An arginine on a strand of the target, a phage protein, lies where acidic and aromatic side chains of the starting binder meet. The binder is a helical minibinder of 79 residues that touches the target with its first and third helices.

Target sequence: MRYDKSIVFVAESSESHYDADLGEWVESEPKRTDTTANVTDLGTDRSVAIFGTINEGAKVIRTQPLFSVPKWDYIEYRGKTYQLVTERVPQERHSLIVQEVIKDG

Starting binder: SNAERQDALEFAQDLIEMTHGLMVKELRKQGPGARRQIRALRRARREMLAEAQGMSEDELEKYAETIYNRFARAVEAAQ

Predicted structure:
Amino acid sequence: MRYDKSIVFVAESSESHYDADLGEWVESEPKRTDTTANVTDLGTDRSVAIFGTINEGAKVIRTQPLFSVPKWDYIEYRGKTYQLVTERVPQERHSLIVQEVIKDG
Amino acid sequence: SNAERQDALEFAQDLIEMTHGLMVKELRKQGPGARRQIRALRRARREMLAEAQGMSEDELEKYAETIYNRFARAVEAAQ
């Protein structure tokens, strides 16, 4: 198994708040954490069994040993955005099944 | 063996558990009529976890690619 694909964990800030007296929002930038991981396609047959339909954008991701996965909301990989489907964190690494986000808004 | 075999074993175990959980979740949406199929998935999970324990790194890497097919066959046999 090789950990040679670049991914980005992205955590959007939830620290914006409104101040009715000042009318001010505190700007917050997403936190981005670059790493290399093993990334493979889930595959058509597994996608149908898992999602009930073909999902060519689904991936299996495994992080390197001892990499500390940050808090994250989505993953960027090769120009596309992925959301978590499920994960396992049995010890010091993550295994993830993720699916491509099709943005409608 | 070495750290690479342990890494491959843990990945195979993770894939077994993640695939099992997702397939059970999907079958549960179909209601109680999928009980036999869910039971077959749980048996297959136990068998695959036991089988993986005895595998070499090379066997585990190939095994990871077959995990879904093993579960799919268990569901088909339980219909």

That arginine is target R62. All structures and effects on binding here are computed from a model's assessment of the interface, and none is measured. Each variant is made from and compared with the reference, the best design up to that point.

## Y68F

Does Y68F bring about stronger predicted binding than that of the starting design?

Prediction: Yes, stronger binding results. Binder Y68, on helix 3, lies against target D45, R46 and A49, whereas F68 settles on L42 and T44. Losing the hydroxyl may suit the ring to this less polar patch, though the pose also shifts, bringing binder M23 onto target F51. Y68F is carried forward in the new reference.

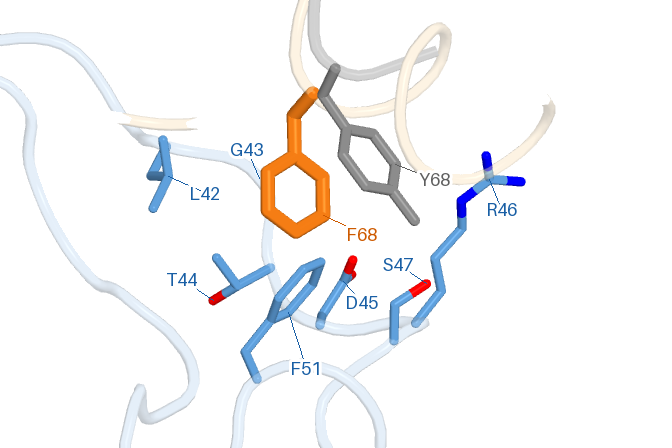
Y68F near target L42, T44, D45 and R46, with the old side chain gray, the new one orange and target residues blue. Here and below, any dashes link polar atoms that lie close in one sampled model; the text follows the consensus of the predictions, so the two can differ.

## E26H

What would you expect if E26H were applied to the binder?

Prediction: Expect roughly unchanged binding. On helix 1, histidine keeps the glutamate's contact with target F51, touches G52 and hydrogen-bonds to the backbone of I50 and G52. These bonds may only replace ones made with water. The change is not kept.

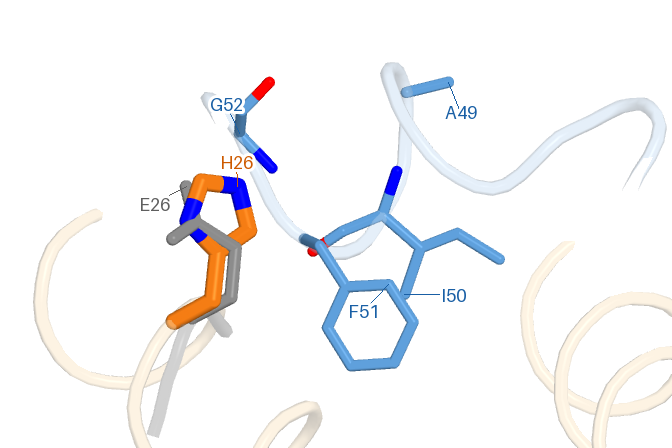
E26H beside target I50, F51 and G52.

## M23Q

Is it true that M23Q would leave modelled binding unaffected?

Prediction: Yes, essentially unaffected. Glutamine rests on target F51 as methionine does and also reaches I50. Its similar length probably lets it cover the ring despite its polar tip. The reference keeps M23.

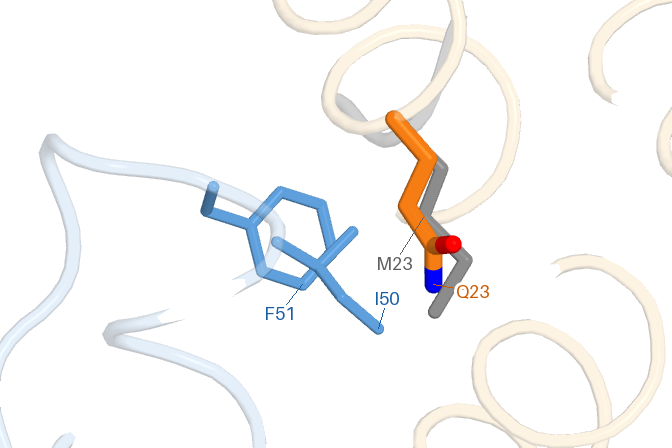
M23Q beside target I50 and F51.

## D7E

Does D7E make the computed association less stable?

Prediction: No, stability is about the same. Binder D7, early in helix 1, hydrogen-bonds to target Y3 and forms salt bridges with R62 and R93. The longer glutamate keeps Y3 and R93, gives up R62 and touches M1, apparently an even trade. D7 stays.

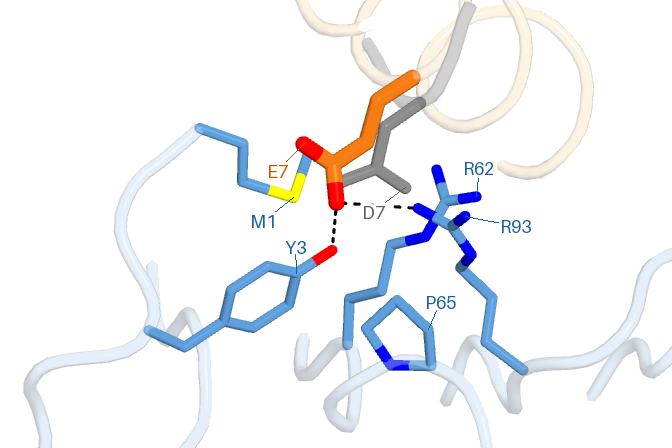
D7E among target M1, Y3, R62 and R93.

## A8L

Might A8L make this a weaker binder in the model?

Prediction: Not weaker, just equivalent. Alanine only grazes target M1, while leucine packs against it. Binder E57 and E61, however, lose their hydrogen bonds to the M1 backbone, which may cancel the gain. The reference is unchanged.

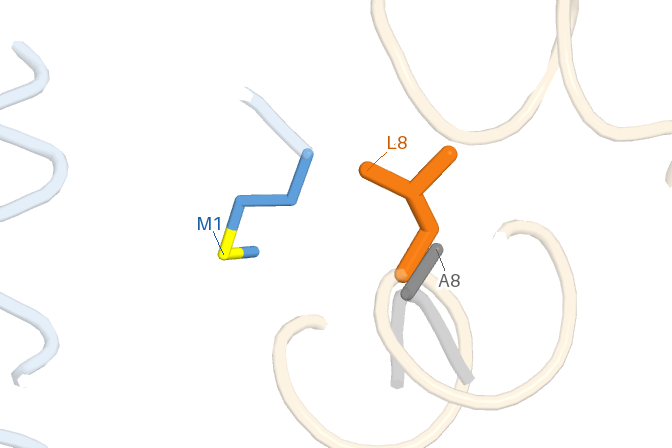
A8L next to target M1.

## E26S

Does E26S give stronger predicted binding than the reference?

Prediction: No; binding matches the reference. The short serine leaves target F51 and hydrogen-bonds to the backbone of I50, suggesting that glutamate's contact with the ring is replaceable. E26 remains.

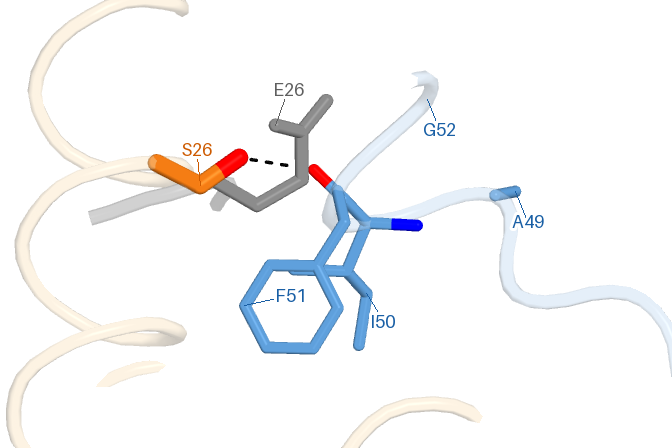
E26S near target I50 and F51.

## F11D

What would you expect from putting F11D into the binder?

Prediction: Expect weaker binding, likely. Binder F11, on helix 1, covers target M1, V60 and R62. Aspartate loses V60 and forms a salt bridge with R62, but binder D7 and E10 lose theirs, and D7 also loses its hydrogen bond to target Y3. The added acid seems to compete for an arginine that already has partners. It is set aside.

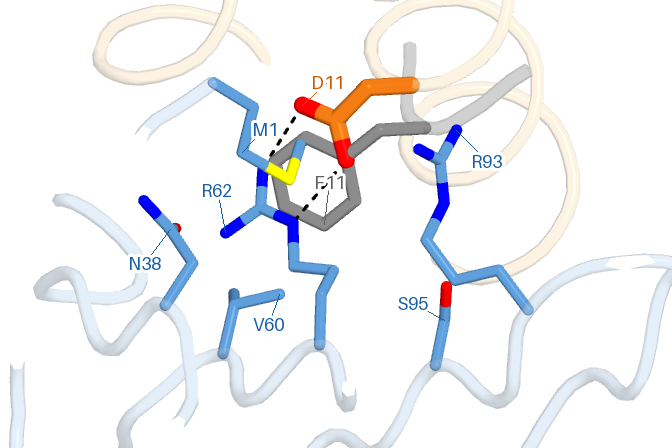
F11D facing target M1, V60 and R62.

## M18N

Is it true that M18N would have no effect on computed binding?

Prediction: No, binding would drop. Binder M18, midway along helix 1, spreads over target T86, E87, R88, S95, L96 and I97. Asparagine hydrogen-bonds to the S95 backbone but loses T86 and L96, while binder D14 lets go of target S95. A short polar group probably fills this strand surface less well than a long nonpolar one. M18 stays.

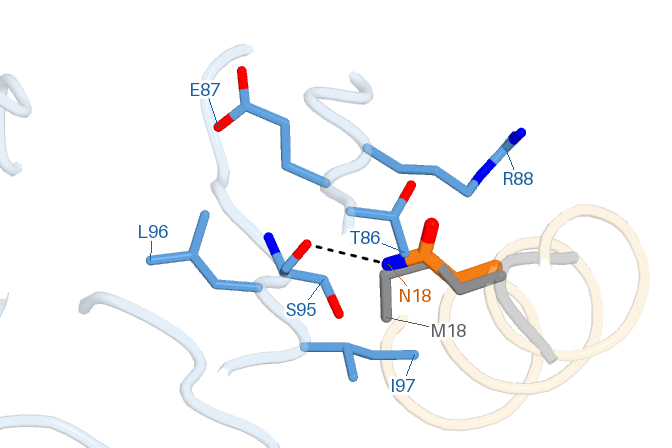
M18N against target T86, E87, R88, S95, L96 and I97.

## L22V

Does L22V make the modelled complex less stable?

Prediction: No, stability is about the same. Leucine touches target V85 and T86, and the smaller valine touches I54 and T86. Either nonpolar side chain appears adequate here, and the reference keeps L22.

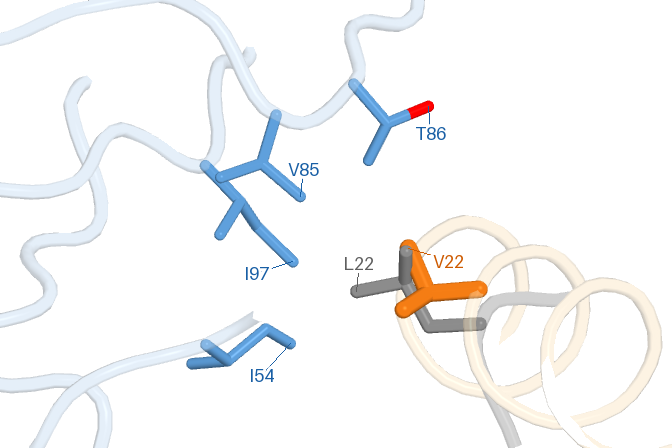
L22V near target I54, V85 and T86.

## E26L

Could you tell me if E26L is expected to make a weaker binder?

Prediction: Not weaker, just equivalent. Leucine keeps target F51 and adds T53, while binder L22 slips off target T86. With histidine and serine also neutral, position 26 seems fairly indifferent to chemistry. The change is not kept.

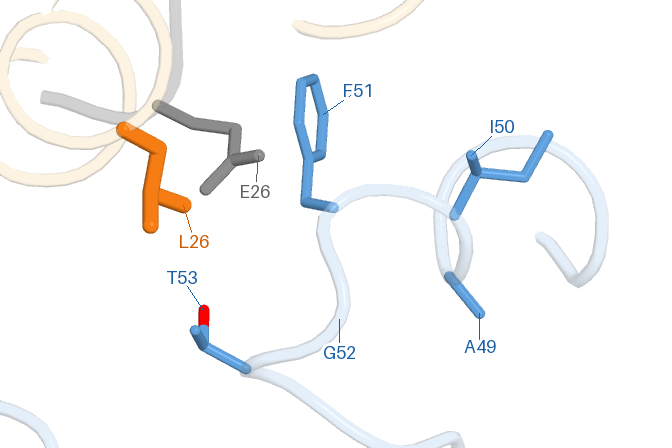
E26L beside target F51 and T53.

## V75D

Does V75D bring about stronger modelled binding?

Prediction: No, binding weakens greatly. Binder V75, late in helix 3, only brushes target I50, yet with aspartate the binder can no longer be placed reliably. So light a contact does not explain the loss. A charge may be costly beside this nonpolar loop, or may disturb the binder's own helices. V75 stays.

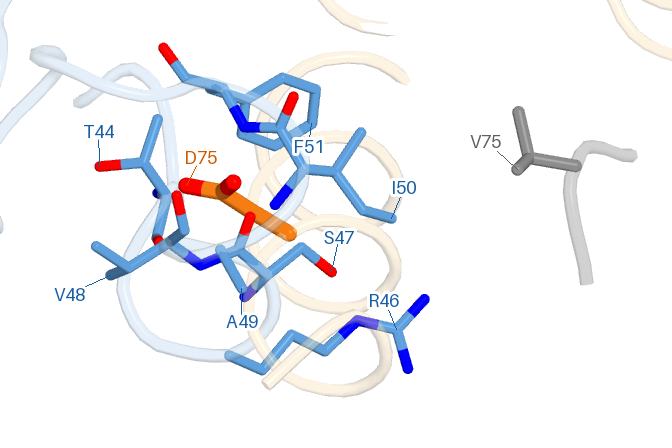
V75D, laid onto the earlier design's pose, near target V48, I50 and F51.

## A72Y

What would you expect if the binder carried A72Y?

Prediction: Expect roughly unchanged binding. Alanine, on helix 3, scarcely reaches target R46, and tyrosine merely skims S47 and V48. The added bulk apparently finds nothing to fill, and A72 remains.

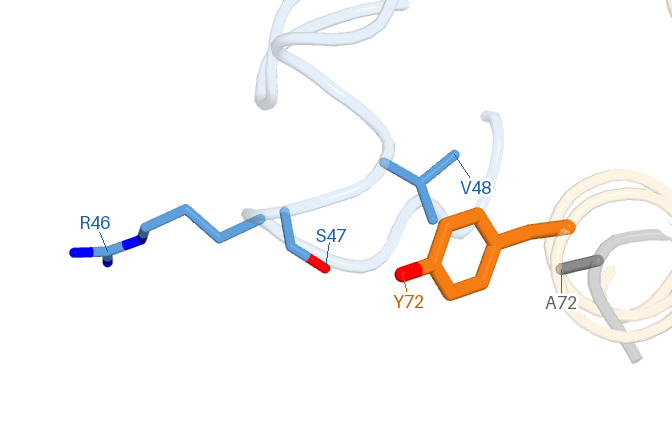
A72Y near target R46, S47 and V48.

## F11N

Is it true that F11N would leave predicted binding unaffected?

Prediction: No, binding would rise. Asparagine keeps the ring's contacts with target M1 and R62 and loses V60, so contacts alone do not explain the gain. A small, neutral polar group may sit more easily among the salt bridges around R62 than either a bulky ring or another acid. F11N joins Y68F in the reference.

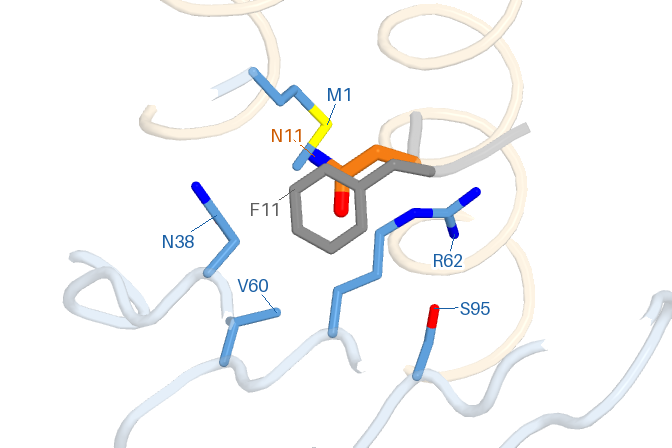
F11N facing target M1, V60 and R62.

## D14E

Does D14E make the predicted association less stable?

Prediction: Yes, it becomes far less stable. Binder D14, on helix 1, forms salt bridges with target R62 and R88, hydrogen-bonds to S95 and touches P90. Glutamate retains only P90, and binder M18 loses target L96. The charge is the same, so the extra methylene probably pushes the carboxylate out of register with its partners. D14 stays.

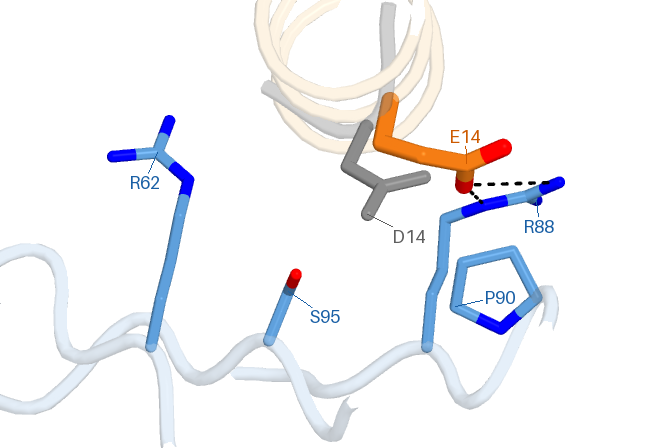
D14E among target R62, R88, P90 and S95.

## N11S

Might N11S make for a weaker binder in the model?

Prediction: Not weaker, just equivalent. Serine touches target M1 and R62 as asparagine does, while binder F68 trades target I54 for F51. This fits a preference for small, uncharged polar residues at position 11. The reference keeps N11.

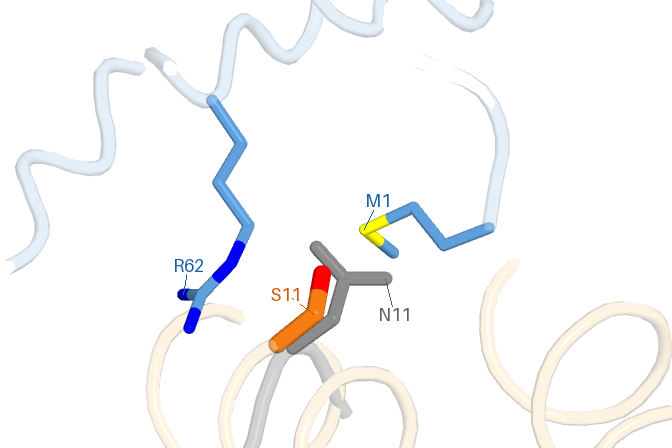
N11S beside target M1 and R62.

## L15I+F71M

Does L15I+F71M give stronger computed binding than the reference?

Prediction: Yes, stronger binding results. On helix 1, L15 touches target V60 and I97, whereas I15 touches only V60. Position 71, on helix 3, has no lasting target contact before or after. Elsewhere, binder A8, L27 and N69 gain contact with target M1, F51 and T44, respectively. The helices may be settling differently, but neither change can be credited alone. Both are carried forward.

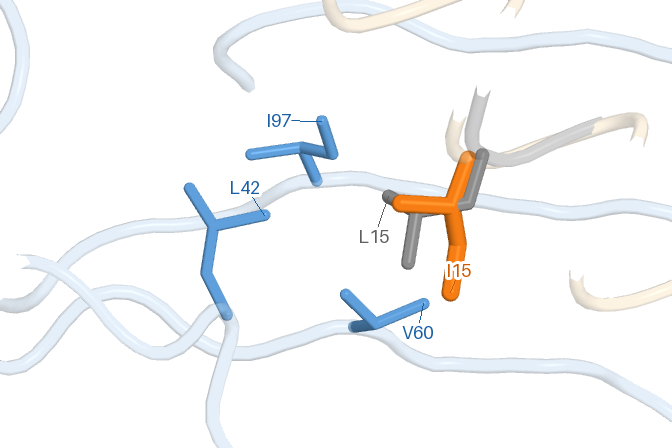
L15I near target L42, V60 and I97.

## M23F

What would you expect if M23F were applied to this reference?

Prediction: Expect roughly unchanged binding. Phenylalanine meets target F51 as methionine does, but binder L27 loses that ring and binder N69 loses its packing against target T44. These losses may offset any benefit from pairing aromatic rings. M23 stays.

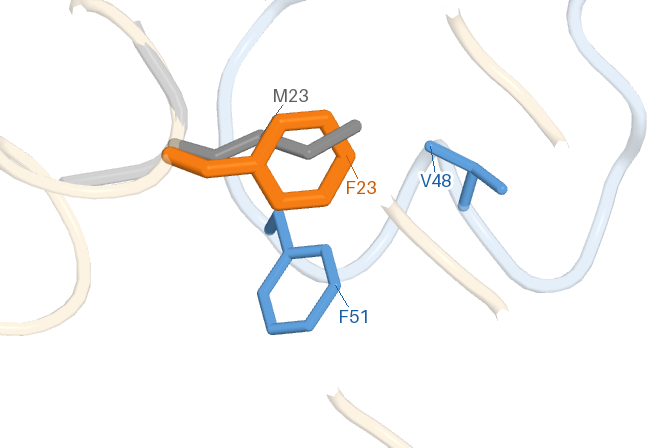
M23F beside target V48 and F51.

## D7Q

Is it true that D7Q would leave modelled binding as it is?

Prediction: Yes, essentially unaffected. Glutamine keeps the hydrogen bond to target Y3 but loses the salt bridges with R62 and R93. Binder E10 and D14 now pair with R93, which may compensate. The change is not kept.

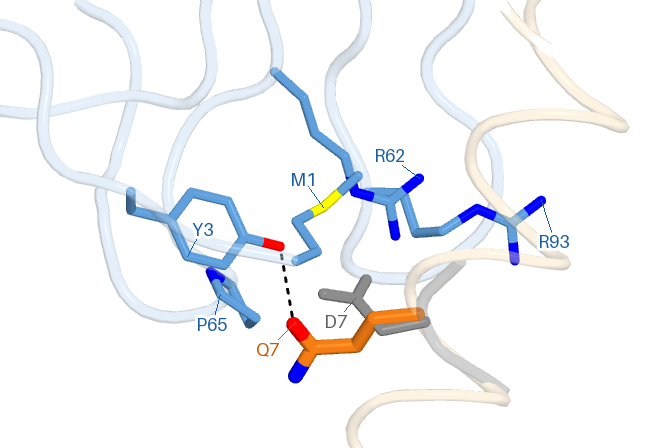
D7Q among target Y3, R62 and R93.

## What the target wants

The best design overall carries Y68F+F11N+L15I+F71M. It is predicted to bind far better than the start, and its interface is modelled with confidence.

Final binder: SNAERQDALENAQDIIEMTHGLMVKELRKQGPGARRQIRALRRARREMLAEAQGMSEDELEKYAETIFNRMARAVEAAQ

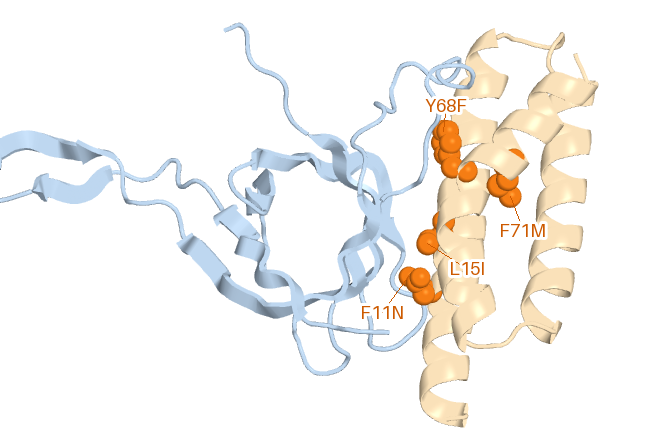
The final complex, with the target pale blue, the binder pale orange and side chains that differ from the start as orange spheres.

On binder helix 1, the predictions favor a short acid at position 14, reaching target R62, R88 and S95, and a long nonpolar methionine at 18, lying across the strands. At binder position 11 they favor a small, neutral polar residue, asparagine or serine.

On helix 3, they favor phenylalanine over tyrosine at 68, where the final ring meets target L42, T44, V48 and I54, and valine over aspartate at 75, beside target F51. Binder I15 and M71 are supported only as a pair. Positions 7, 8, 22, 23, 26 and 72 tolerate the replacements tried, with no predicted gain even where contacts are added.

The predictions argue against lengthening the acid at 14, placing an acid at 11 or 75, or shortening 18 to a polar amide.